The target is a DUF4926 domain-containing protein from Eubacteriales.

Target sequence: MIIENPEIYFGKKIKVFSTSGRMTIGELYGYDYDFDDDGNEFLEFDVENENGLLIGFTEDEIKRIEIVGGRE

Starting nanobody, numbered sequentially along the chain: QVQLQESGGGLVQAGGSLRLSCAASRSISSMASMNWYRQPPGMQRELVATIAYNGRTNYADSVKGRFTISRDRARNTVYLQMNSLKPEDTGVYYCNAVKIWGDVIPTYDYWGQGTQVTVSS

Computed backbone of the complex, before any changes:
């Protein structure tokens, strides 16, 4: 998934659906841009899960993100 | 890949102080935790101090009140301030970083090469 504006997820509870079929529930803690061996920029998305662990995802590992309670 | 390099070890008299540094080759902001371990002579490596991504700290009982772990995210550096040193604090001190990934990328532990701390009586 390409994330054009990661800032929209701050302060929100989210579900991250990975391409492997795993689902992580948590809050966006932060993000950073890194570079692969070919010099291509990619986003790393760091999520604090419900157990207080910091879990990282790369953009190409994310299938979709859902905001929990998004009726608001 | 993250490379960790410790510095600041040396010989100090009992009651003295040392500050260890651990420089990381990449950002430490994404690590689940940064840790200090030590290996006393003839003993197994033991956890000394932990600083989690959110700044929460934990210490081994033997160092509480004397040691302080801290970090400088801008410099990608973790510190261990060691006060009121005792001969039993002698050992090789190792920096450790833990990264957790939420997909097929595995959890990684990264280790420095260690720095010697010797506390003379």
């Amino acid at each position: 998934m390409i994330i054009e504006n990661p800032e929209i997820y701050f302060g929100k509870k989210i579900k991250v659906f990975s391409t492997s079929g795993r689902m992580t529930i948590g809050e966006l803690y932060g993000y950073d841009y890194d570079f692969d061996d070919d010099g291509n920029e990619f986003l790393e998305f760091d999520v604090e899960n419900e157990n207080g662990l910091l879990i990282g995802f790369t953009e190409d590992e994310i299938k979709r993100i859902e905001i929990v309670g998004g009726r608001e | 890949q993250v490379q960790l390099q410790e510095s600041g070890g040396g010989l100090v008299q009992a009651g003295g102080s040392l500050r260890l540094s651990c420089a990381a080759s990449r950002s430490i902001s994404s690590m689940a935790s940064m840790n200090w371990y030590r290996q006393p002579p003839g003993m197994q490596r033991e956890l000394v101090a932990t600083i989690a991504y959110n700044g929460r700290t934990n210490y081994a009982d033997s160092v509480k009140g004397r040691f302080t772990i801290s970090r400088d995210r801008a410099r990608n550096t973790v510190y261990l301030q060691m006060n009121s040193l005792k001969p039993e604090d002698t050992g090789v001190y190792y920096c450790n970083a833990v990264k957790i990934w939420g997909d097929v990328i595995p959890t990684y532990d990264y280790w420095g090469q260690g720095t010697q701390v010797t506390v003379s009586s």

All structures and binding effects here came from computation, not measurement.

## Candidate 1: positions 52 and 107

The binder's Ala52 in CDR2 was swapped to Ser, and Thr107 in CDR3 to Ile. Neither had steady contact with the target. The predicted consequence was greatly weakened binding, so the starting design remained the running best. No reliable binding pose emerged, a result the contacts did not explain.

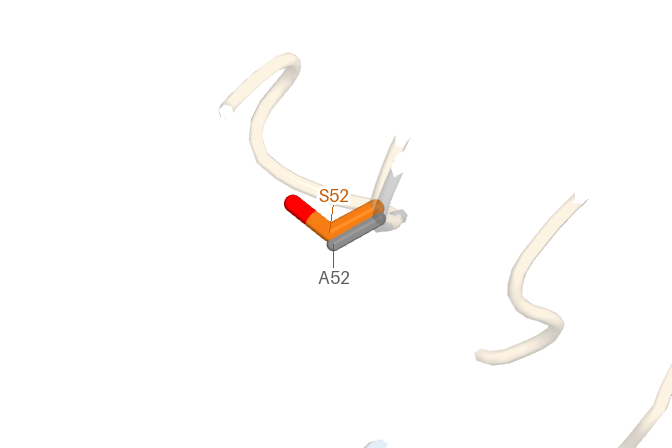
Ala52 to Ser, overlaid on the earlier pose, with the old side chain gray, the new one orange and no target residue (blue in close-ups) near enough to draw. Here and below, any dashes link polar atoms that lie close in one sampled model; the text counts only contacts that most of the models share.

## Candidate 2: positions 30 and 53

This candidate combined Ser30 to Phe in CDR1 with Tyr53 to Phe in CDR2. Ser30 only grazed the target's Glu44, Asp46 and Leu54. Tyr53 lay against target Tyr29, Glu48 and Gly52 through Leu54, hydrogen bonding to Glu48 and the Gly52 backbone, and through its own backbone to Tyr29.

Predicted binding after these swaps was stronger, and both entered the running best. Phe30 covered the target strand from Tyr29 through Asp32, plus Asp46. Phe53 kept the packing and backbone bond but lost the hydroxyl's bonds, while the binder's Asp103 gained a backbone bond to target Arg22. Extra buried surface plausibly helped, though this pairing could not assign credit.

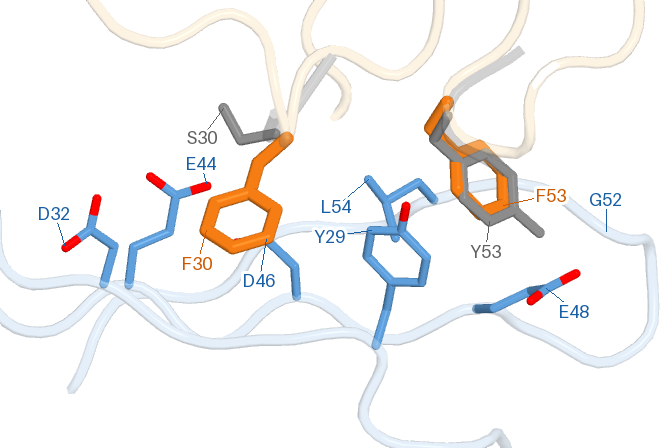
Ser30 to Phe and Tyr53 to Phe, with target Tyr29, Asp32, Asp46, Glu48 and Leu54.

## Candidate 3: positions 30 and 100

The swaps were Phe30 to Ile and, in CDR3, Ile100 to Phe. Phe30 covered target Tyr29 through Asp32, while Ile100 rested on target Ile55 and paired backbones with Gly56. The predicted binding outlook was strongly negative, and neither was kept. The complex had no dependable pose. Lost ring contact or crowding near Ile55 could have been responsible.

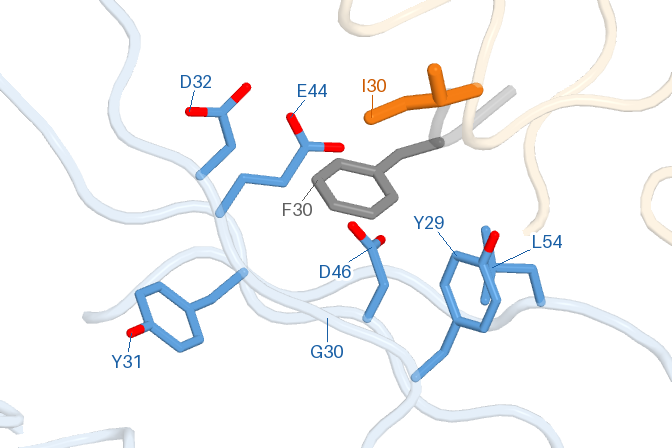
Phe30 to Ile beside target Tyr29 through Asp32 and Asp46.

## Candidate 4: position 101

Trp101 in CDR3, which lay across target Glu44, Gly56, Phe57 and Thr58, became Tyr. This form of the binder was predicted to grip less tightly and was dropped. Tyr101 still touched Glu44 and Gly56 and added a hydrogen bond to Glu44, but lost Phe57 and Thr58. The new bond apparently could not replace the broad indole surface.

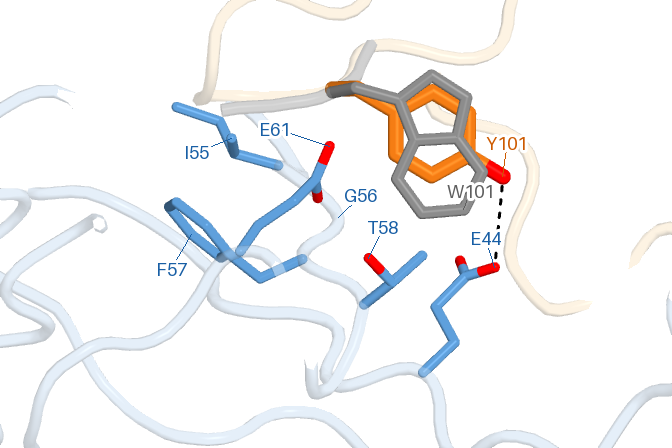
Trp101 to Tyr with target Glu44, Gly56, Phe57 and Thr58.

## Candidate 5: position 30

Phe30 to Ile came alone, replacing the ring that covered target Tyr29 through Asp32 and Asp46. The computed consequence was much weaker binding, and Phe stayed. Ile30 reached only Asp46, and the binder's Phe53 lost its backbone bond to Tyr29. Hydrophobicity alone seemed insufficient, probably because a branched side chain cannot spread over a strand like a flat ring.

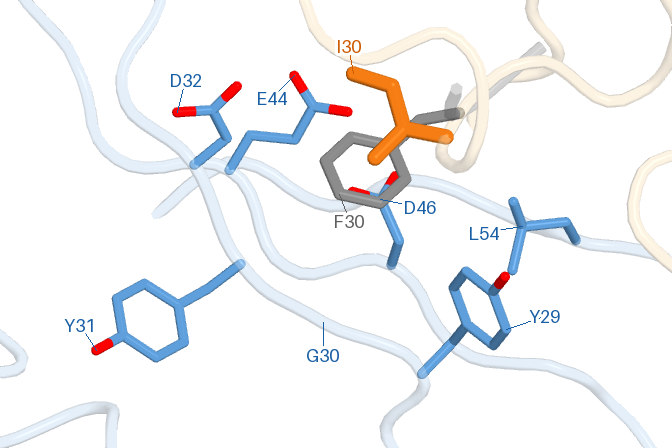
Phe30 to Ile near target Tyr29, Tyr31, Asp32 and Asp46.

## Candidate 6: position 99

Lys99 in CDR3, salt-bridged to target Glu44 and Asp46, was swapped to Asp. Modelled binding afterward was far weaker, and Lys was retained. No credible pose was found. Placing a carboxylate beside these acids likely turned attraction into repulsion.

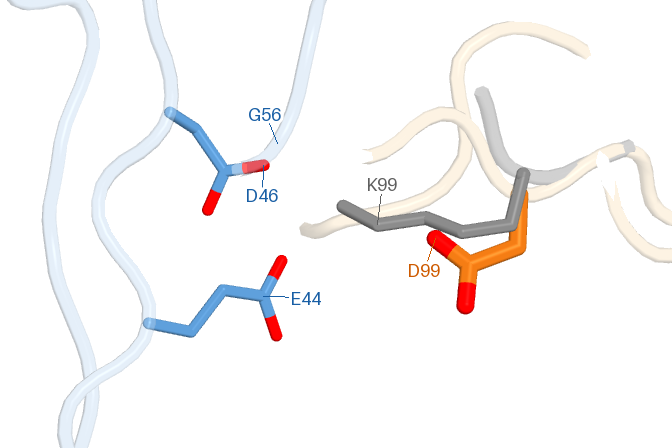
Lys99 to Asp, overlaid on the earlier pose, with target Glu44, Asp46 and Gly56.

## Candidate 7: positions 101 and 102

Trp101 to Tyr was paired with Gly102 to Ala. Trp101 spanned target Glu44 and Gly56 through Thr58, and Gly102 formed a backbone hydrogen bond with the Gly56 backbone. The computed outlook was sharply negative, so both were discarded.

Tyr101 touched only Glu44 and Gly56. Ala102 kept the backbone pairing, met Phe57 and bonded through its backbone to Arg22, but the binder's Asp103 lost its contacts with target Arg22 and Glu61. Since Tyr101 alone had cost less, the added methyl may have disturbed the loop.

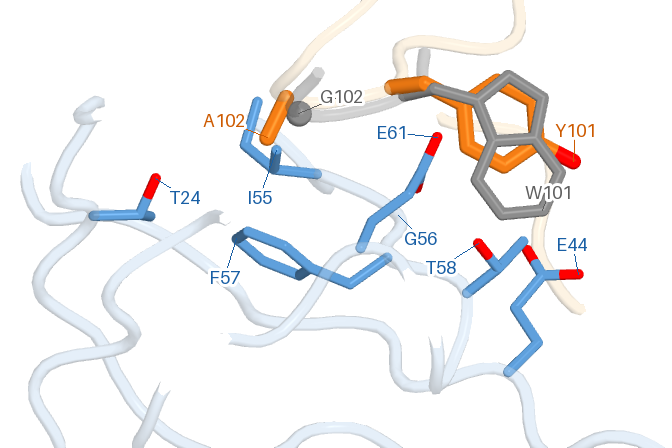
Trp101 to Tyr and Gly102 to Ala with target Glu44, Gly56, Phe57 and Glu61.

## Candidate 8: position 102

Gly102, the backbone partner of target Gly56, became Lys. The Lys102 form was expected to hold the target far less tightly and was set aside. It gave no trustworthy pose. As with Ala, the likely problem was limited room or a backbone shape suited to glycine.

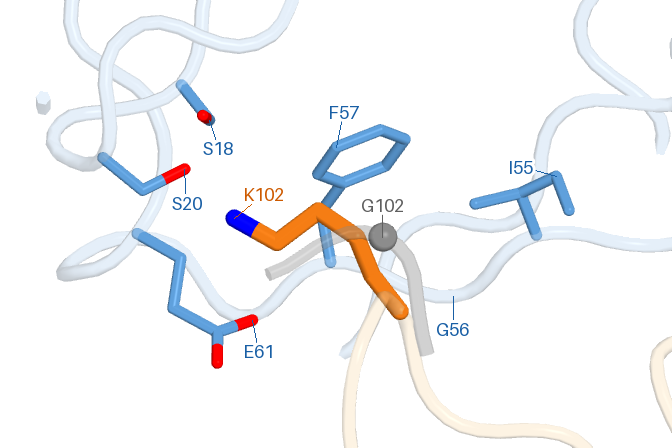
Gly102 to Lys near target Ser18, Ser20, Gly56 and Phe57.

## Candidate 9: positions 105 and 107

In CDR3, Ile105 went to Phe and Thr107 to Ile. Neither original residue touched the target consistently. The predicted consequence was strengthened binding, and the pair joined the running best. The new residues also lacked steady contacts, so the interface offered no explanation, though loop shape may have mattered. Ile107 being tolerated here cast suspicion on Ser52 in the first candidate, albeit in a different background.

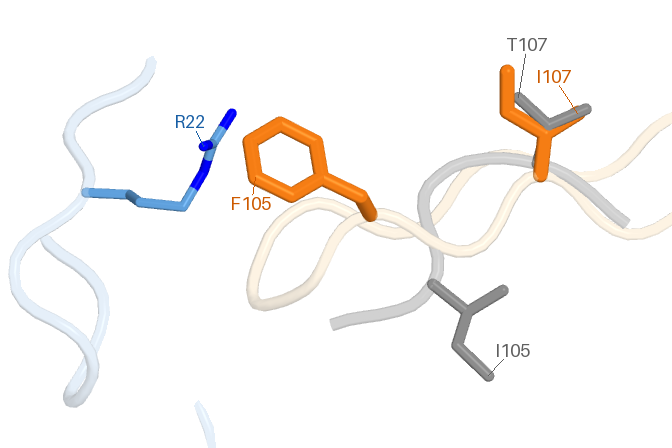
Ile105 to Phe and Thr107 to Ile with target Arg22, the old binder overlaid on the new pose.

## Candidate 10: positions 30 and 103

Phe30 became Gln, and Asp103 in CDR3 became Glu. Phe30 now covered target Leu54 as well as Tyr29 through Asp32 and Asp46. Asp103 hydrogen bonded to target Ser20 and sat against the like-charged Glu61.

Computed binding after these swaps was much weaker, and neither was adopted. Gln30 traded the packing for a hydrogen bond to Glu44. Glu103 bonded to Ser18 instead and stayed against Glu61, while the binder's Ile100 picked up target Leu53. Losing the ring was a likely cause, but Glu103 may have contributed.

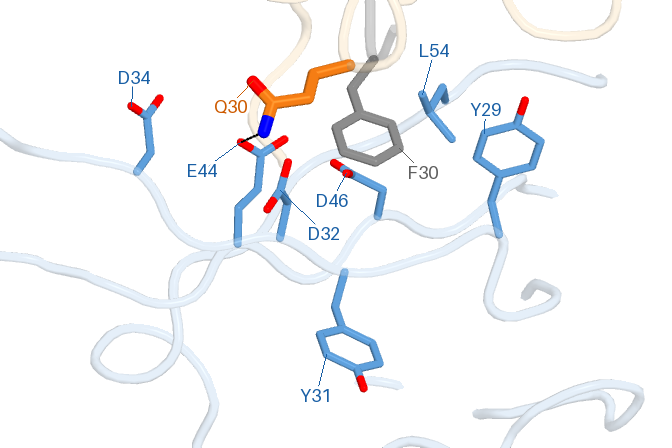
Phe30 to Gln with target Tyr29, Asp32, Glu44 and Asp46.

## Candidate 11: positions 26 and 101

Arg26 to Val in CDR1 accompanied Trp101 to Ile. Arg26 formed a salt bridge with target Asp34, and Trp101 covered Glu44 and Gly56 through Thr58. The modelled outlook was very unfavorable, leaving the running best unchanged. No convincing pose remained. Removing either the charge or the broad ring might have sufficed.

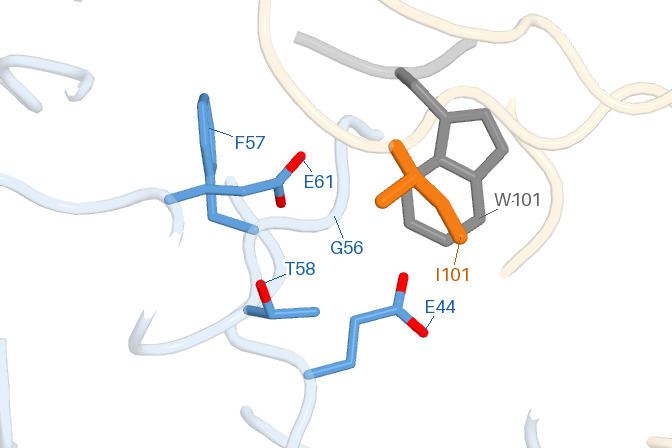
Trp101 to Ile with target Glu44, Gly56, Phe57 and Thr58.

## Candidate 12: position 30

Phe30, lying over target Tyr29 through Asp32, Asp46 and Leu54, reverted to Ser. The Ser30 form was predicted to grip less tightly, so Phe stayed. Ser30 merely brushed Glu44, Asp46 and Leu54. This isolated a contribution from Phe30, probably its packing. Ser cost less than Ile had in an earlier background, suggesting that an ill-fitting side chain was worse than a small one.

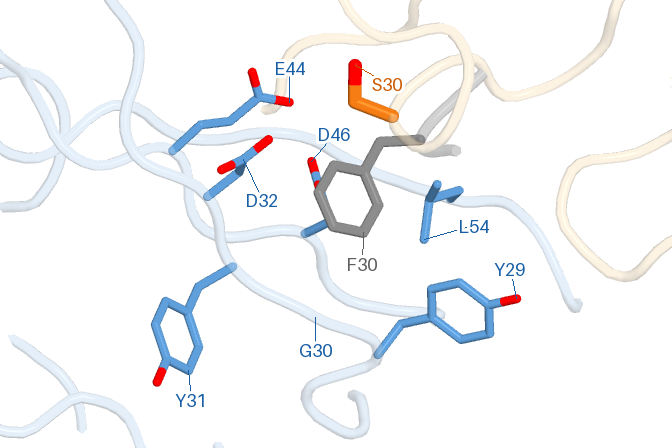
Phe30 to Ser with target Tyr29 through Asp32, Glu44, Asp46 and Leu54.

## Candidate 13: position 99

The swap was Lys99 to Phe, at the salt bridges to target Glu44 and Asp46. The expected consequence was severely weakened binding, and it was not carried forward. The binder found no reliable placement. A neutral ring presumably left the acids without a partner, so avoiding repulsion was not enough.

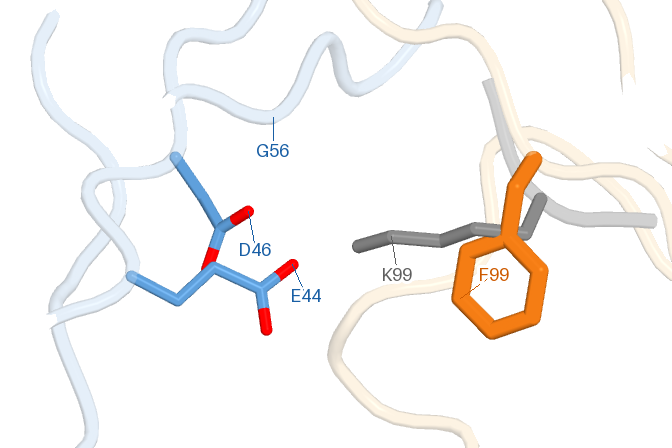
Lys99 to Phe beside target Glu44, Asp46 and Gly56.

## Candidate 14: positions 31 and 53

Met31 in CDR1 went to Val, and Phe53 to His. Met31 barely reached target Leu54, while Phe53 contacted Tyr29, Glu48 and Gly52 through Leu54. Predicted binding afterward was far weaker, and both swaps were dropped.

Val31 remained marginal. His53 touched Tyr29 and Leu54 and hydrogen bonded to Glu48, but lost the remaining packing and the backbone bond to Tyr29. The smaller, polar ring probably fitted less well, although Val31 could have altered CDR1.

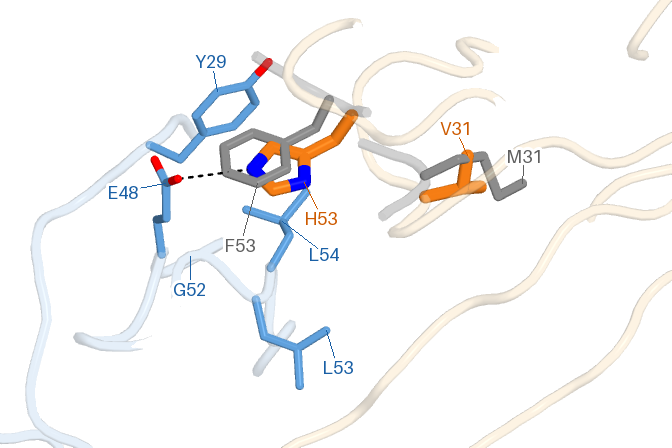
Met31 to Val and Phe53 to His with target Tyr29, Glu48 and Gly52 through Leu54.

## Candidate 15: positions 99 and 101

Lys99 to His came with Trp101 to Lys. Lys99 paired with target Glu44 and Asp46, and Trp101 rested on Glu44 and Gly56 through Thr58. The predicted outlook was strongly negative, and neither was kept. No dependable pose formed. His is mostly neutral, and a positive charge at 101 apparently could not compensate for the lost lysine and ring.

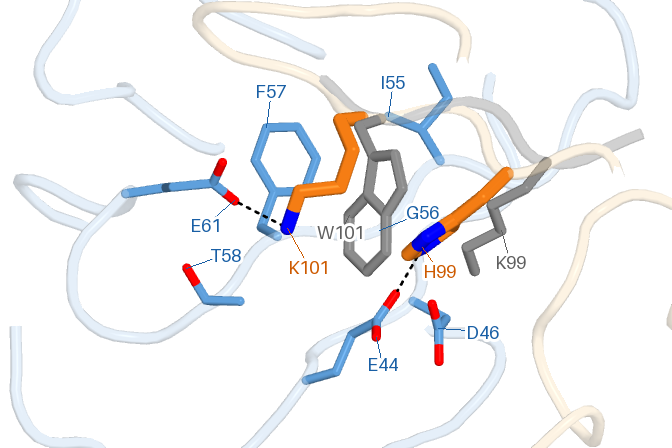
Lys99 to His and Trp101 to Lys with target Glu44, Asp46, Phe57 and Thr58.

## Candidate 16: positions 30 and 101

Phe30 became Tyr and Trp101 became Asn. The original rings covered the target stretches Tyr29 through Asp32 and Gly56 through Thr58, respectively. This form was computed to grip far less tightly and was discarded.

Tyr30 touched only Glu44, and Asn101 hydrogen bonded to Glu61 and the Gly56 backbone. The binder's Arg26, Ile100 and Asp103 added contacts with target Asp34, Leu53 and Thr19, respectively. These gains seemingly could not offset the lost packing, though neither swap was tested alone.

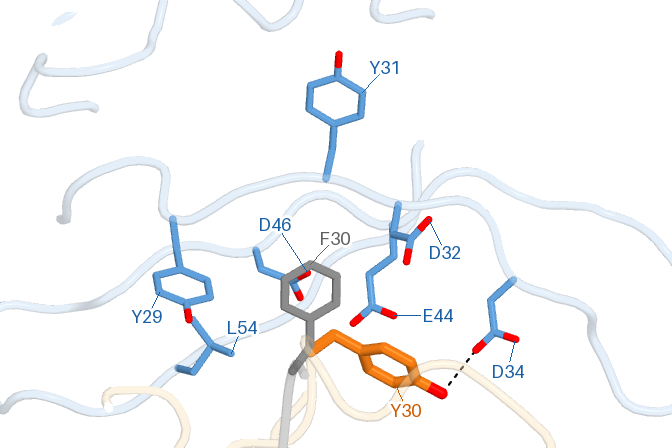
Phe30 to Tyr with target Tyr29, Asp32, Glu44 and Asp46.

## Candidate 17: position 99

Lys99, the partner of target Glu44 and Asp46, was swapped to Arg. The modelled consequence was weakened binding, so Lys remained. Arg99 preserved the salt bridges and cost less than Asp or Phe had. Charge therefore seemed the main requirement. The contacts did not explain the shortfall, though the bulkier guanidinium may have fitted less comfortably.

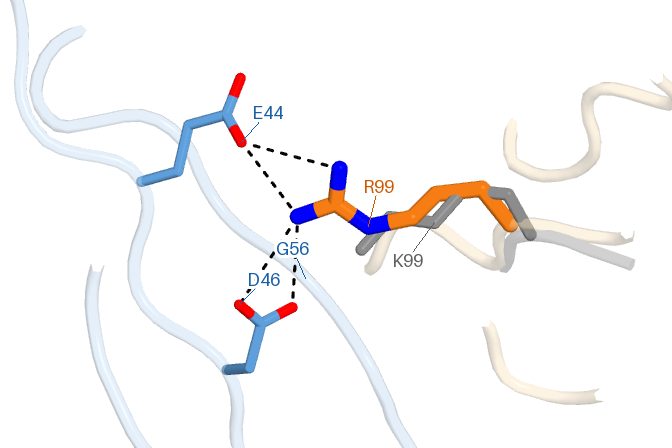
Lys99 to Arg with target Glu44, Asp46 and Gly56.

## Candidate 18: position 106

Pro106 in CDR3, which had no steady target contact, became Ala. Predicted binding after the swap was stronger, and it entered the running best. Ala106 made no steady contact either, but the binder's Asp103 gained hydrogen bonds to target Ser18 and Thr19. Releasing proline's backbone constraint may have let the loop settle closer there.

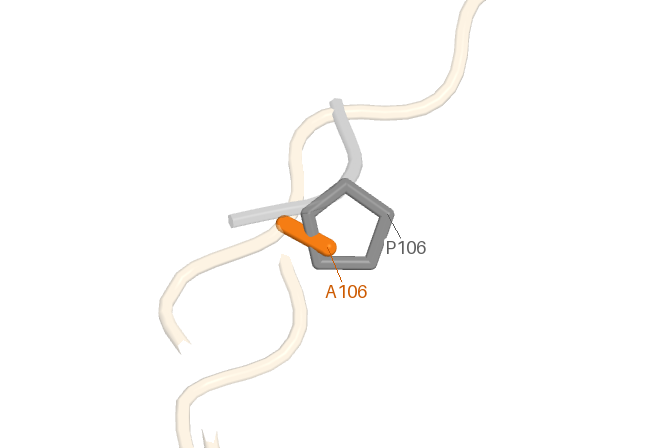
Pro106 to Ala, with no target residue close enough to draw.

## The overall best and what the target favors

The overall best carried Ser30 to Phe, Tyr53 to Phe, Ile105 to Phe, Pro106 to Ala and Thr107 to Ile. It was predicted to bind far better than the start, with a confidently modelled interface. In it, the binder's Phe105 rested on target Arg22, and framework Arg73 hydrogen bonded to target Tyr29.

Final sequence: QVQLQESGGGLVQAGGSLRLSCAASRSISFMASMNWYRQPPGMQRELVATIAFNGRTNYADSVKGRFTISRDRARNTVYLQMNSLKPEDTGVYYCNAVKIWGDVFAIYDYWGQGTQVTVSS

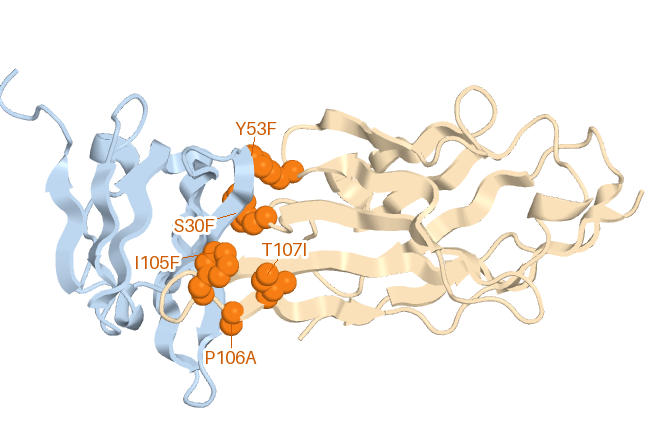
The final complex, with the target pale blue, the binder pale orange and the changed side chains as orange spheres.

The predictions favored broad aromatic side chains on the target's exposed strands: binder Phe30 over Tyr29 through Asp32, Phe53 between Tyr29 and Leu54, and Trp101 across Gly56 through Thr58. They also favored a positive charge at binder position 99, preferably Lys, facing target Glu44 and Asp46. Binder Arg26 paired with target Asp34, although its contribution was never isolated.

In CDR3, the favored arrangement kept Ile100 and Gly102 paired with the backbone of target Gly56, and Asp103 hydrogen bonded to target Ser18 through Ser20. Positions 105 to 107 offered room for gains, possibly through loop shape. The predictions argued against a neutral or acidic residue at 99, a side chain at 102, and trading aromatic packing for new hydrogen bonds.